Client: The target is a putative restriction endonuclease domain-containing protein from Cyanobacteriota.

Target sequence: MVEAVSQLMTLEEFWDWYPDGYGRYELRNGVPIEMQPTGTHGQVGGFLSAELVVEIKRLQLPYIIPLEALIKPINTDKSAYNPDVTVLDQTALEDEPFWKKRSTITFGKSIRVAIEVVSTNWRDDYGHKLMDYEALGIPEYWIVDYLGLGGRRYIGSPKQPTFSVYQLVDGEYQGQQFRGSDRVISPTFPELNLTAEQVFAAGM

Starting nanobody, numbered sequentially: QVQLVESGGGLVQAGGSLRLSCAASGFTSSILLMAWYRQAPGKEREWVAAIEVRDGDTKYADSVKGRFTISRDNAKNTVYLQMNSLKPEDTAVYYCYVMSASRYWGQGTQVTVSA

Predicted structure:
């Protein structure tokens, strides 16, 4: 009860708690965390959303990019992630039991790409989220490190802006990294004509 | 530890009825959802019906609305699928699905509807 020791929030409690029209939140191990991106962080996410929507429309793909989507990890009801950009397969959404009412995705096959734009909390993007998205079976996961903040074990030395694309192969993510004038290669968007530096420049 | 025990499958003539059941046990976390999926030969597994445990809300695939009814026995953590007016295209392996902290699939029960 309320008079007892503080209790960690479950997914169902997070759904009830989530403020209407105010801010974006994630649930992390029972603790609601407000997402407070900088303007430049938002410019990178917005640029990617726009470029991907143009590509989706150009190829008439059955994908959508909602303003936000929660993702339940496979093994806990105390976490729900809210990627900066999520590309959903619209044809799979009827099978999603919590999508219509709770904006929550529970099957990895419903997601074509999850995209995180790196902030000062980069350890989540390269650590927990990568492992949880892999376990959920999400086909692609992009980590857009436009400021080169990630640890050297993940983006190399010296650090520089790095666009990482993880592709699910036989149940495991295999990563490829793009920098500078490298064209970003994505199996989900095989005709995408976008360089890493174009994406990073959106946040400059 | 966690067990899903399905029953009620079989062979039935078109227009007939079957009732599937799935008894769920061994859960240490709250059950969020109980559902039925099915998979016909050479096809992908598809959703059939679901019941949200907390709110009792039910949902059905368009192909089964009005013919199938999902229900739940709260005391026993058992979910049922009443299948009426069965058609040959309902022939499939039916899988119980339970979501709690983790996700669990039953082993499947065969439903065959003859013309």
């Amino acid at each position: 009860m309320v008079e007892a020791v503080s209790q960690l929030m479950t997914l169902e409690e997070f759904w009830d708690w989530y403020p209407d029209g105010y801010g974006r939140y994630e649930l992390r191990n029972g603790v609601p965390i407000e997402m407070q991106p900088t303007g430049t962080h938002g410019q990178v996410g917005g640029f990617l959303s726009a470029e991907l929507v143009v590509e989706i429309k150009r190829l008439q793909l059955p994908y959508i990019i909602p303003l936000e989507a929660l993702i339940k990890p496979i093994n806990t009801d105390k976490s729900a992630y809210n990627p900066d950009v999520t590309v959903l397969d619209q044809t799979a959404l009827e099978d999603e039991p919590f999508w219509k009412k709770r904006s929550t995705i529970t099957f990895g096959k419903s997601i074509r790409v999850a995209i995180e734009v790196v902030s000062t909390n980069w350890r989540d993007d390269y650590g927990h989220k990568l492992m949880d998205y892999e376990a959920l079976g999400i086909p692609e996961y992009w980590i857009v490190d436009y400021l080169g903040l990630g640890g050297r074990r993940y983006i190399g030395s010296p650090k520089q802006p790095t666009f990482s694309v993880y592709q699910l192969v036989d149940g495991e993510y295999q990563g490829q990294q793009f920098r500078g004038s490298d064209r970003v290669i994505s199996p989900t968007f095989p005709e995408l004509n976008l360089t890493a530096e174009q994406v990073f420049a959106a946040g400059m | 530890q966690v067990q899903l025990v399905e029953s009620g499958g079989g062979l039935v003539q078109a227009g007939g009825s079957l009732r599937l059941s799935c008894a769920a046990s061994g859960f240490t976390s709250s059950i969020l959802l109980m559902a039925w999926y099915r998979q016909a030969p050479g096809k992908e597994r598809e959703w059939v019906a679901a019941i949200e445990v907390r709110d009792g809300d039910t949902k059905y695939a368009d192909s089964v609305k009005g013919r199938f009814t999902i229900s739940r026995d709260n005391a026993k953590n058992t979910v049922y699928l009443q299948m009426n007016s069965l058609k040959p295209e309902d022939t499939a392996v039916y899988y119980c699905y339970v979501m709690s902290a983790s996700r669990y699939w039953g082993q499947g029960t065969q439903v065959t509807v003859s013309a």

Consultant: Every structure and effect here comes from computational prediction, and none has been confirmed by experiment.

Client: What does E52D+R54N+R103K do to the starting nanobody?

Consultant: Predicted affinity decreases sharply. In the starting design, CDR2 residue E52 forms salt bridges with the target's K101 and R102, and R54 forms one with its D16. In CDR3, R103 hydrogen-bonds to the backbone of target T106. The variant has no reliable binding pose, so the loss cannot be assigned to any one mutation.

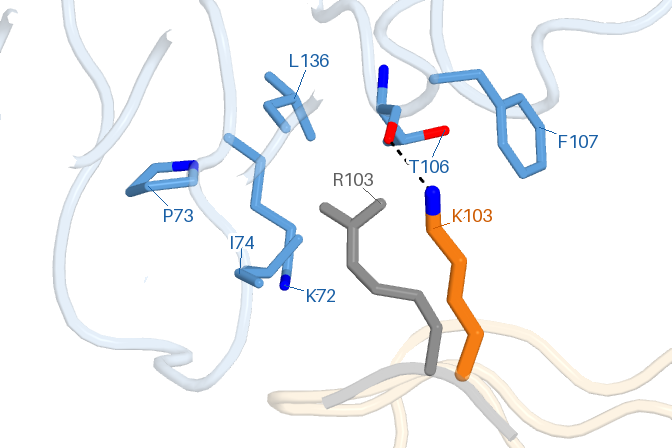
R103K near target K72, I74 and T106, with the old side chain gray, the new one orange and target residues blue. Each close-up shows one of several predicted models, with close polar atoms joined by dashes; the text counts only contacts that most of the models share.

Client: And A101T, in CDR3?

Consultant: It is expected to hurt badly, and the model can no longer place the nanobody with confidence. The backbone of A101 hydrogen-bonds to target K72 and T76, and the residue rests against T76 and D77. Threonine branches right next to the backbone, which may disturb that close fit.

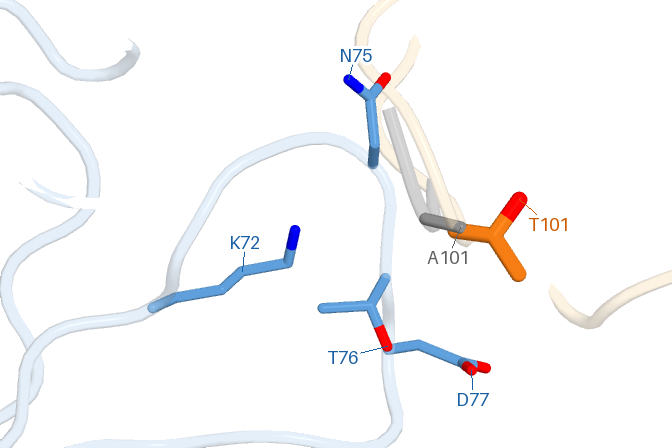
A101T beside target K72, N75, T76 and D77.

Client: How does R103Q fare?

Consultant: It is expected to enhance affinity, and this design becomes the current lead. Arginine lies against target I74 but brings its positive charge close to target K72. Glutamine gives up the I74 contact and keeps the hydrogen bond to the T106 backbone. Relief of charge repulsion is the likely benefit.

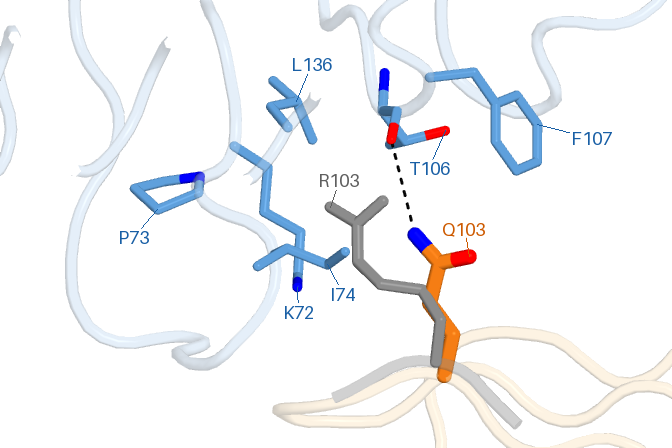
R103Q with target K72, I74, T106 and F107.

Client: Building on that, what about S29I+D57N+K59R?

Consultant: The combination is computed to be unfavorable. Position 29 in CDR1 only grazes target D77, before and after. In CDR2, R59 gains hydrogen bonds to the backbone of target E96 and P97 but approaches the like-charged target K100. N57 loses the salt bridge to target K101, as do the nanobody's E52 and D55. Weaker charge pairing may explain the result, though no mutation is isolated.

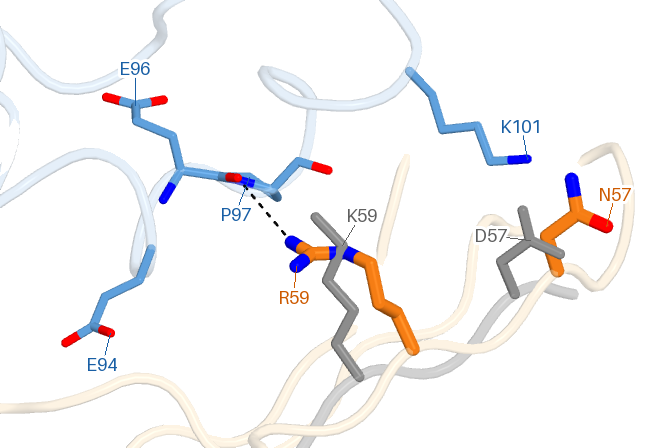
K59R and D57N with target E94, E96, P97 and K101.

Client: What happens with R54K+M99L+Q103D?

Consultant: Predicted affinity decreases. K54 keeps the salt bridge to target D16 but loses arginine's salt bridge and backbone hydrogen bond to target E12. In CDR3, L99 sits against target F98 and T106 just as methionine does. D103 has no stable contact, plausibly because aspartate is too short, and lacks the hydrogen donor, to bond to the T106 backbone carbonyl. Either loss could matter.

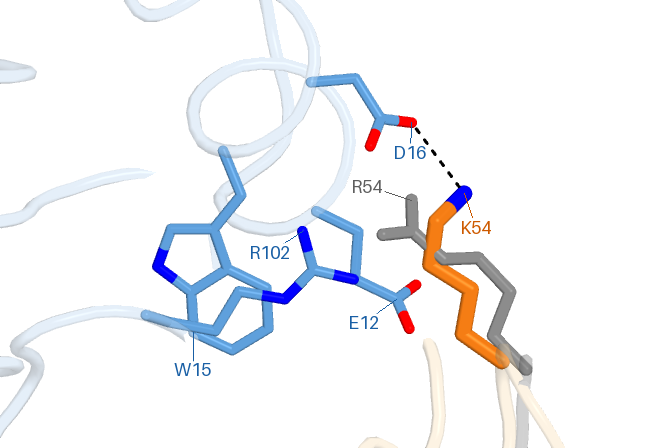
R54K with target E12, W15, D16 and R102.

Client: And D57Q on its own?

Consultant: This mutation is expected to reduce affinity. Glutamine still touches target K101, but a neutral hydrogen bond replaces the salt bridge, and the nanobody's D55 loses its pairing with target R102. New framework contacts with target D95 and F107 do not make up for it. I infer that this basic patch prefers a negative charge at 57.

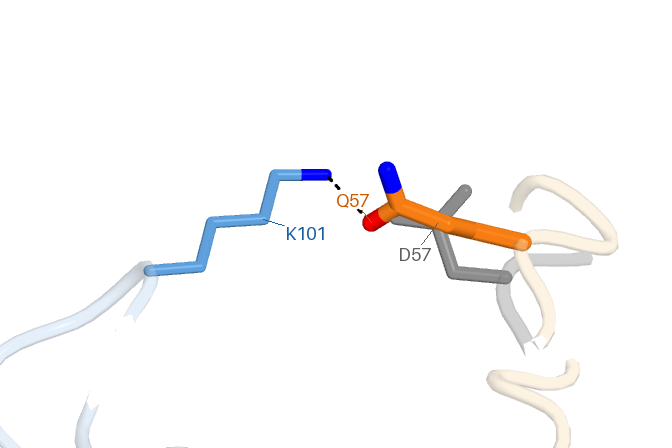
D57Q beside target K101.

Client: What is the prediction for E52R+R54K+S102N?

Consultant: It is strongly unfavorable, with no dependable pose. In the current lead, E52 lies against target F98 and pairs with target K101, so arginine would put a positive charge beside a lysine. That is a plausible cause, but R54K and the CDR3 mutation S102N, which barely reaches the target as serine, come with it.

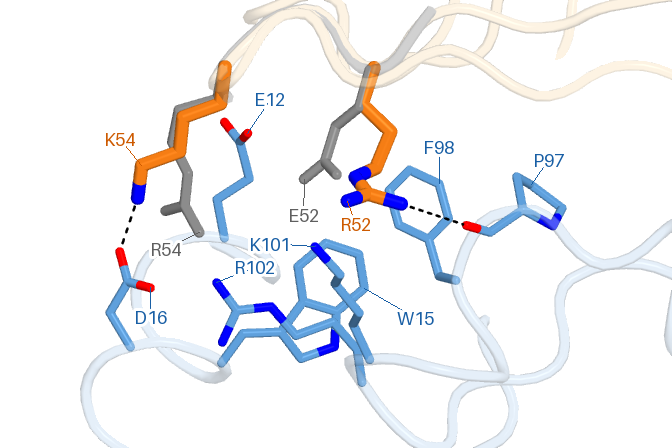
R54K and E52R with target E12, D16, F98, K101 and R102.

Client: How about A101N?

Consultant: It is expected to hurt, though less than threonine does. Asparagine preserves the backbone hydrogen bond to target T76 and the contacts with T76 and D77, but the backbone bond to target K72 disappears. The side chain here seems to influence how well the CDR3 backbone lines up with the target loop.

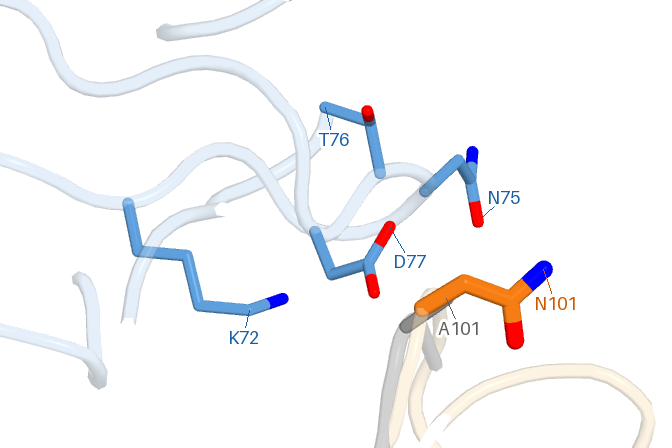
A101N with target K72, N75, T76 and D77.

Client: What does L33K+S102L+Q103S do?

Consultant: Predicted affinity falls steeply, and no convincing complex emerges. L33 in CDR1 normally covers target P97 and F98, a nonpolar surface that should suit a charged lysine poorly. Serine at 103 may also be too short to reach the target's T106 backbone. Neither effect can be separated from the other or from S102L.

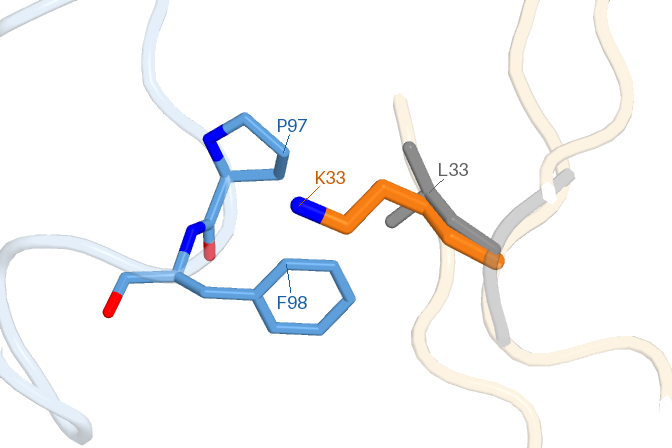
L33K, laid onto the earlier design's pose, with target P97 and F98.

Client: And R54K+M99L+S102N?

Consultant: Predicted affinity is essentially unchanged, so the current lead stays. K54 again keeps the salt bridge to target D16 while losing its polar bonds to E12. L99 touches target K72 and F98, and N102 gains hydrogen bonds to target N75. Gains and losses may cancel. Comparison with the earlier designs points toward Q103D and E52R as liabilities, since their companion mutations are tolerated in this combination.

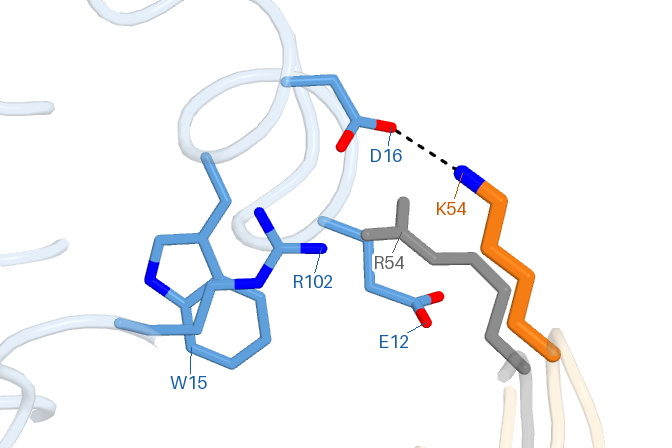
R54K alongside target E12, W15, D16 and R102.

Client: What about L32V, in CDR1?

Consultant: It is computed to be highly unfavorable, leaving the pose uncertain. L32 fits against target E12 and F98. Valine is also hydrophobic, but it is shorter and branches nearer the backbone, so it probably cannot fill the same space. Shape appears to matter here as well as nonpolar character.

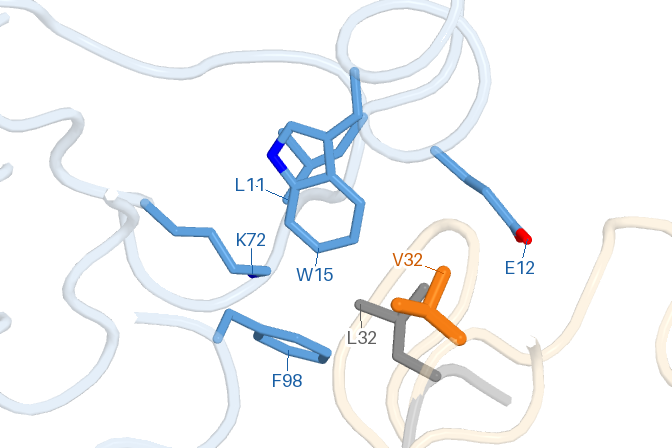
L32V with target L11, E12, W15, K72 and F98.

Client: How does Y97F compare with the current lead?

Consultant: It is expected to help, and it joins R103Q in the current lead. Either ring at this CDR3 position lies against target F107. With the hydroxyl gone, the nanobody's M99 also reaches F107, although its R54 loses a backbone hydrogen bond to target E12. A more complete nonpolar cluster around F107 may account for the gain.

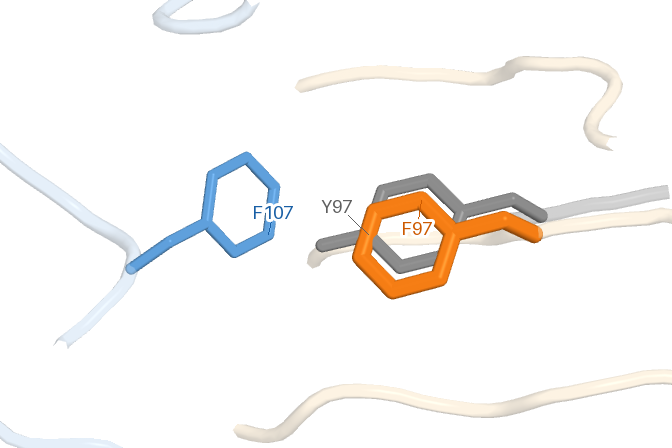
Y97F beside target F107.

Client: What follows from R54H?

Consultant: A large drop in predicted affinity. Arginine rests on target E12 and forms a salt bridge with D16, whereas histidine hardly reaches either. A new hydrogen bond from the nanobody's S102 to target N75 does not compensate. Histidine is shorter and mostly neutral, which suggests that this acidic helix needs a long, positively charged partner.

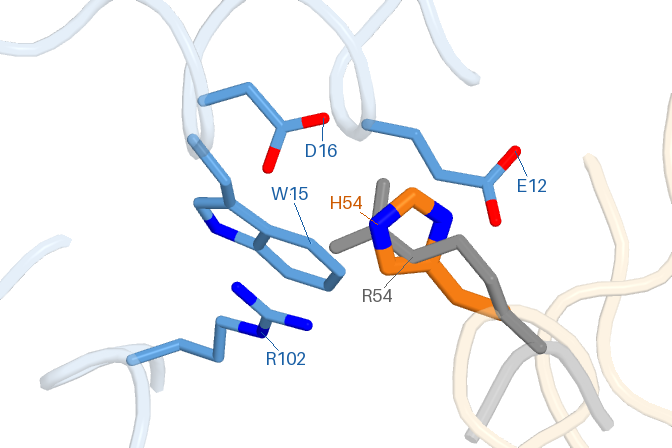
R54H with target E12, W15, D16 and R102.

Client: And L32K+D57E+A101R?

Consultant: Together they are expected to reduce affinity greatly, and the model finds no trustworthy pose. D57E preserves the negative charge facing target K101. L32K, however, puts a charge where leucine meets target F98, and A101R introduces a long cation near target K72. Both positions are sensitive to single mutations, so either could be responsible.

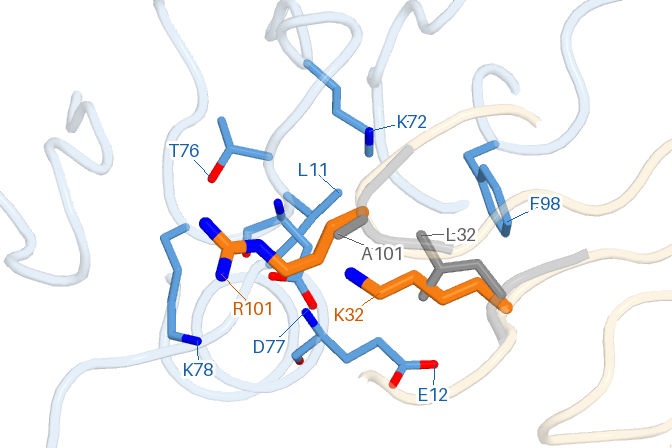
A101R and L32K, laid onto the earlier design's pose, with target E12, K72, T76, D77 and F98.

Client: What about E52W+A101D+S102N?

Consultant: Predicted affinity increases, making this the current lead. W52 gives up the salt bridge to target K101 but spreads across P97, F98 and K101 and hydrogen-bonds to the P97 backbone. D101 keeps the backbone bonds to target K72 and T76 and adds one to N75, which N102 also hydrogen-bonds. Elsewhere, the nanobody's S29 engages target D77 and its S100 bonds to K72, while R54 loses its packing against E12.

Broader packing and a better-aligned CDR3 probably contribute, but no mutation can take the credit alone. The design also shows that position 52 need not be acidic and that 101 can hold more than alanine.

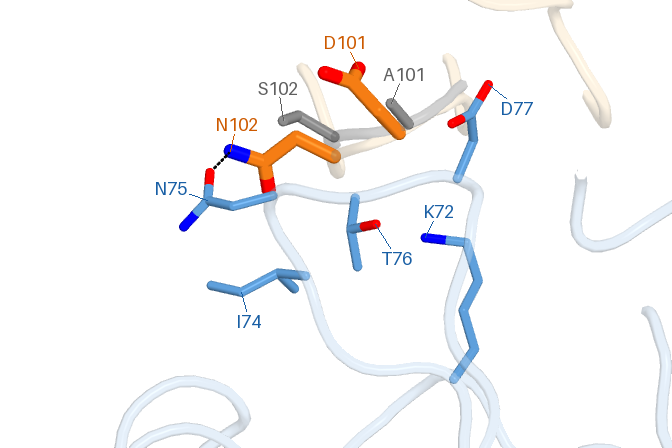
A101D and S102N with target K72, I74, N75, T76 and D77.

Client: Which design is best overall?

Consultant: That last one, carrying E52W+Y97F+A101D+S102N+R103Q. Its predicted affinity is far above that of the starting nanobody, and its interface is modelled with confidence.

Final sequence: QVQLVESGGGLVQAGGSLRLSCAASGFTSSILLMAWYRQAPGKEREWVAAIWVRDGDTKYADSVKGRFTISRDNAKNTVYLQMNSLKPEDTAVYYCFVMSDNQYWGQGTQVTVSA

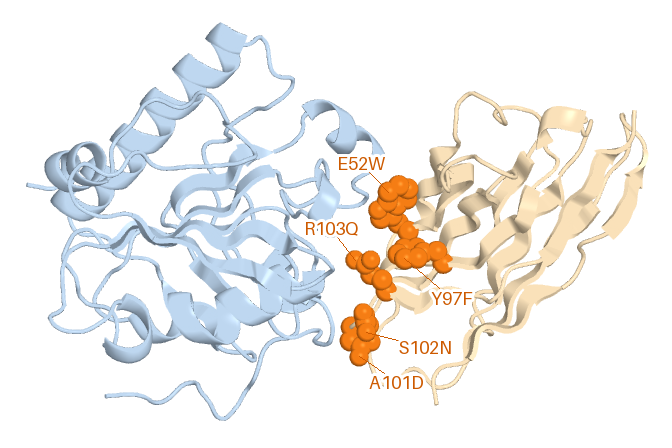
The final complex, with the target pale blue, the nanobody pale orange and side chains that differ from the start as orange spheres.

Client: So what does this target want from a binder?

Consultant: The predictions favor nonpolar cover for the target's P97, F98 and F107. The nanobody supplies it with leucines at 32 and 33, phenylalanine at 97, methionine at 99 and, as part of a combination, tryptophan at 52.

They also favor matched charges in CDR2: a long cation at 54 for target D16, and aspartates at 55 and 57 for target K101. In CDR3, they favor backbone hydrogen bonds to the target loop from K72 to T76, which D101 and N102 accompany in the best design, and a neutral glutamine at 103 that reaches the T106 backbone.

They disfavor valine at 32, histidine at 54, a neutral amide at 57, threonine or asparagine at 101, and arginine at 103. On the weaker evidence of combined mutations, they also argue against lysine at 32 or 33, arginine at 52 or 101, and short side chains at 103.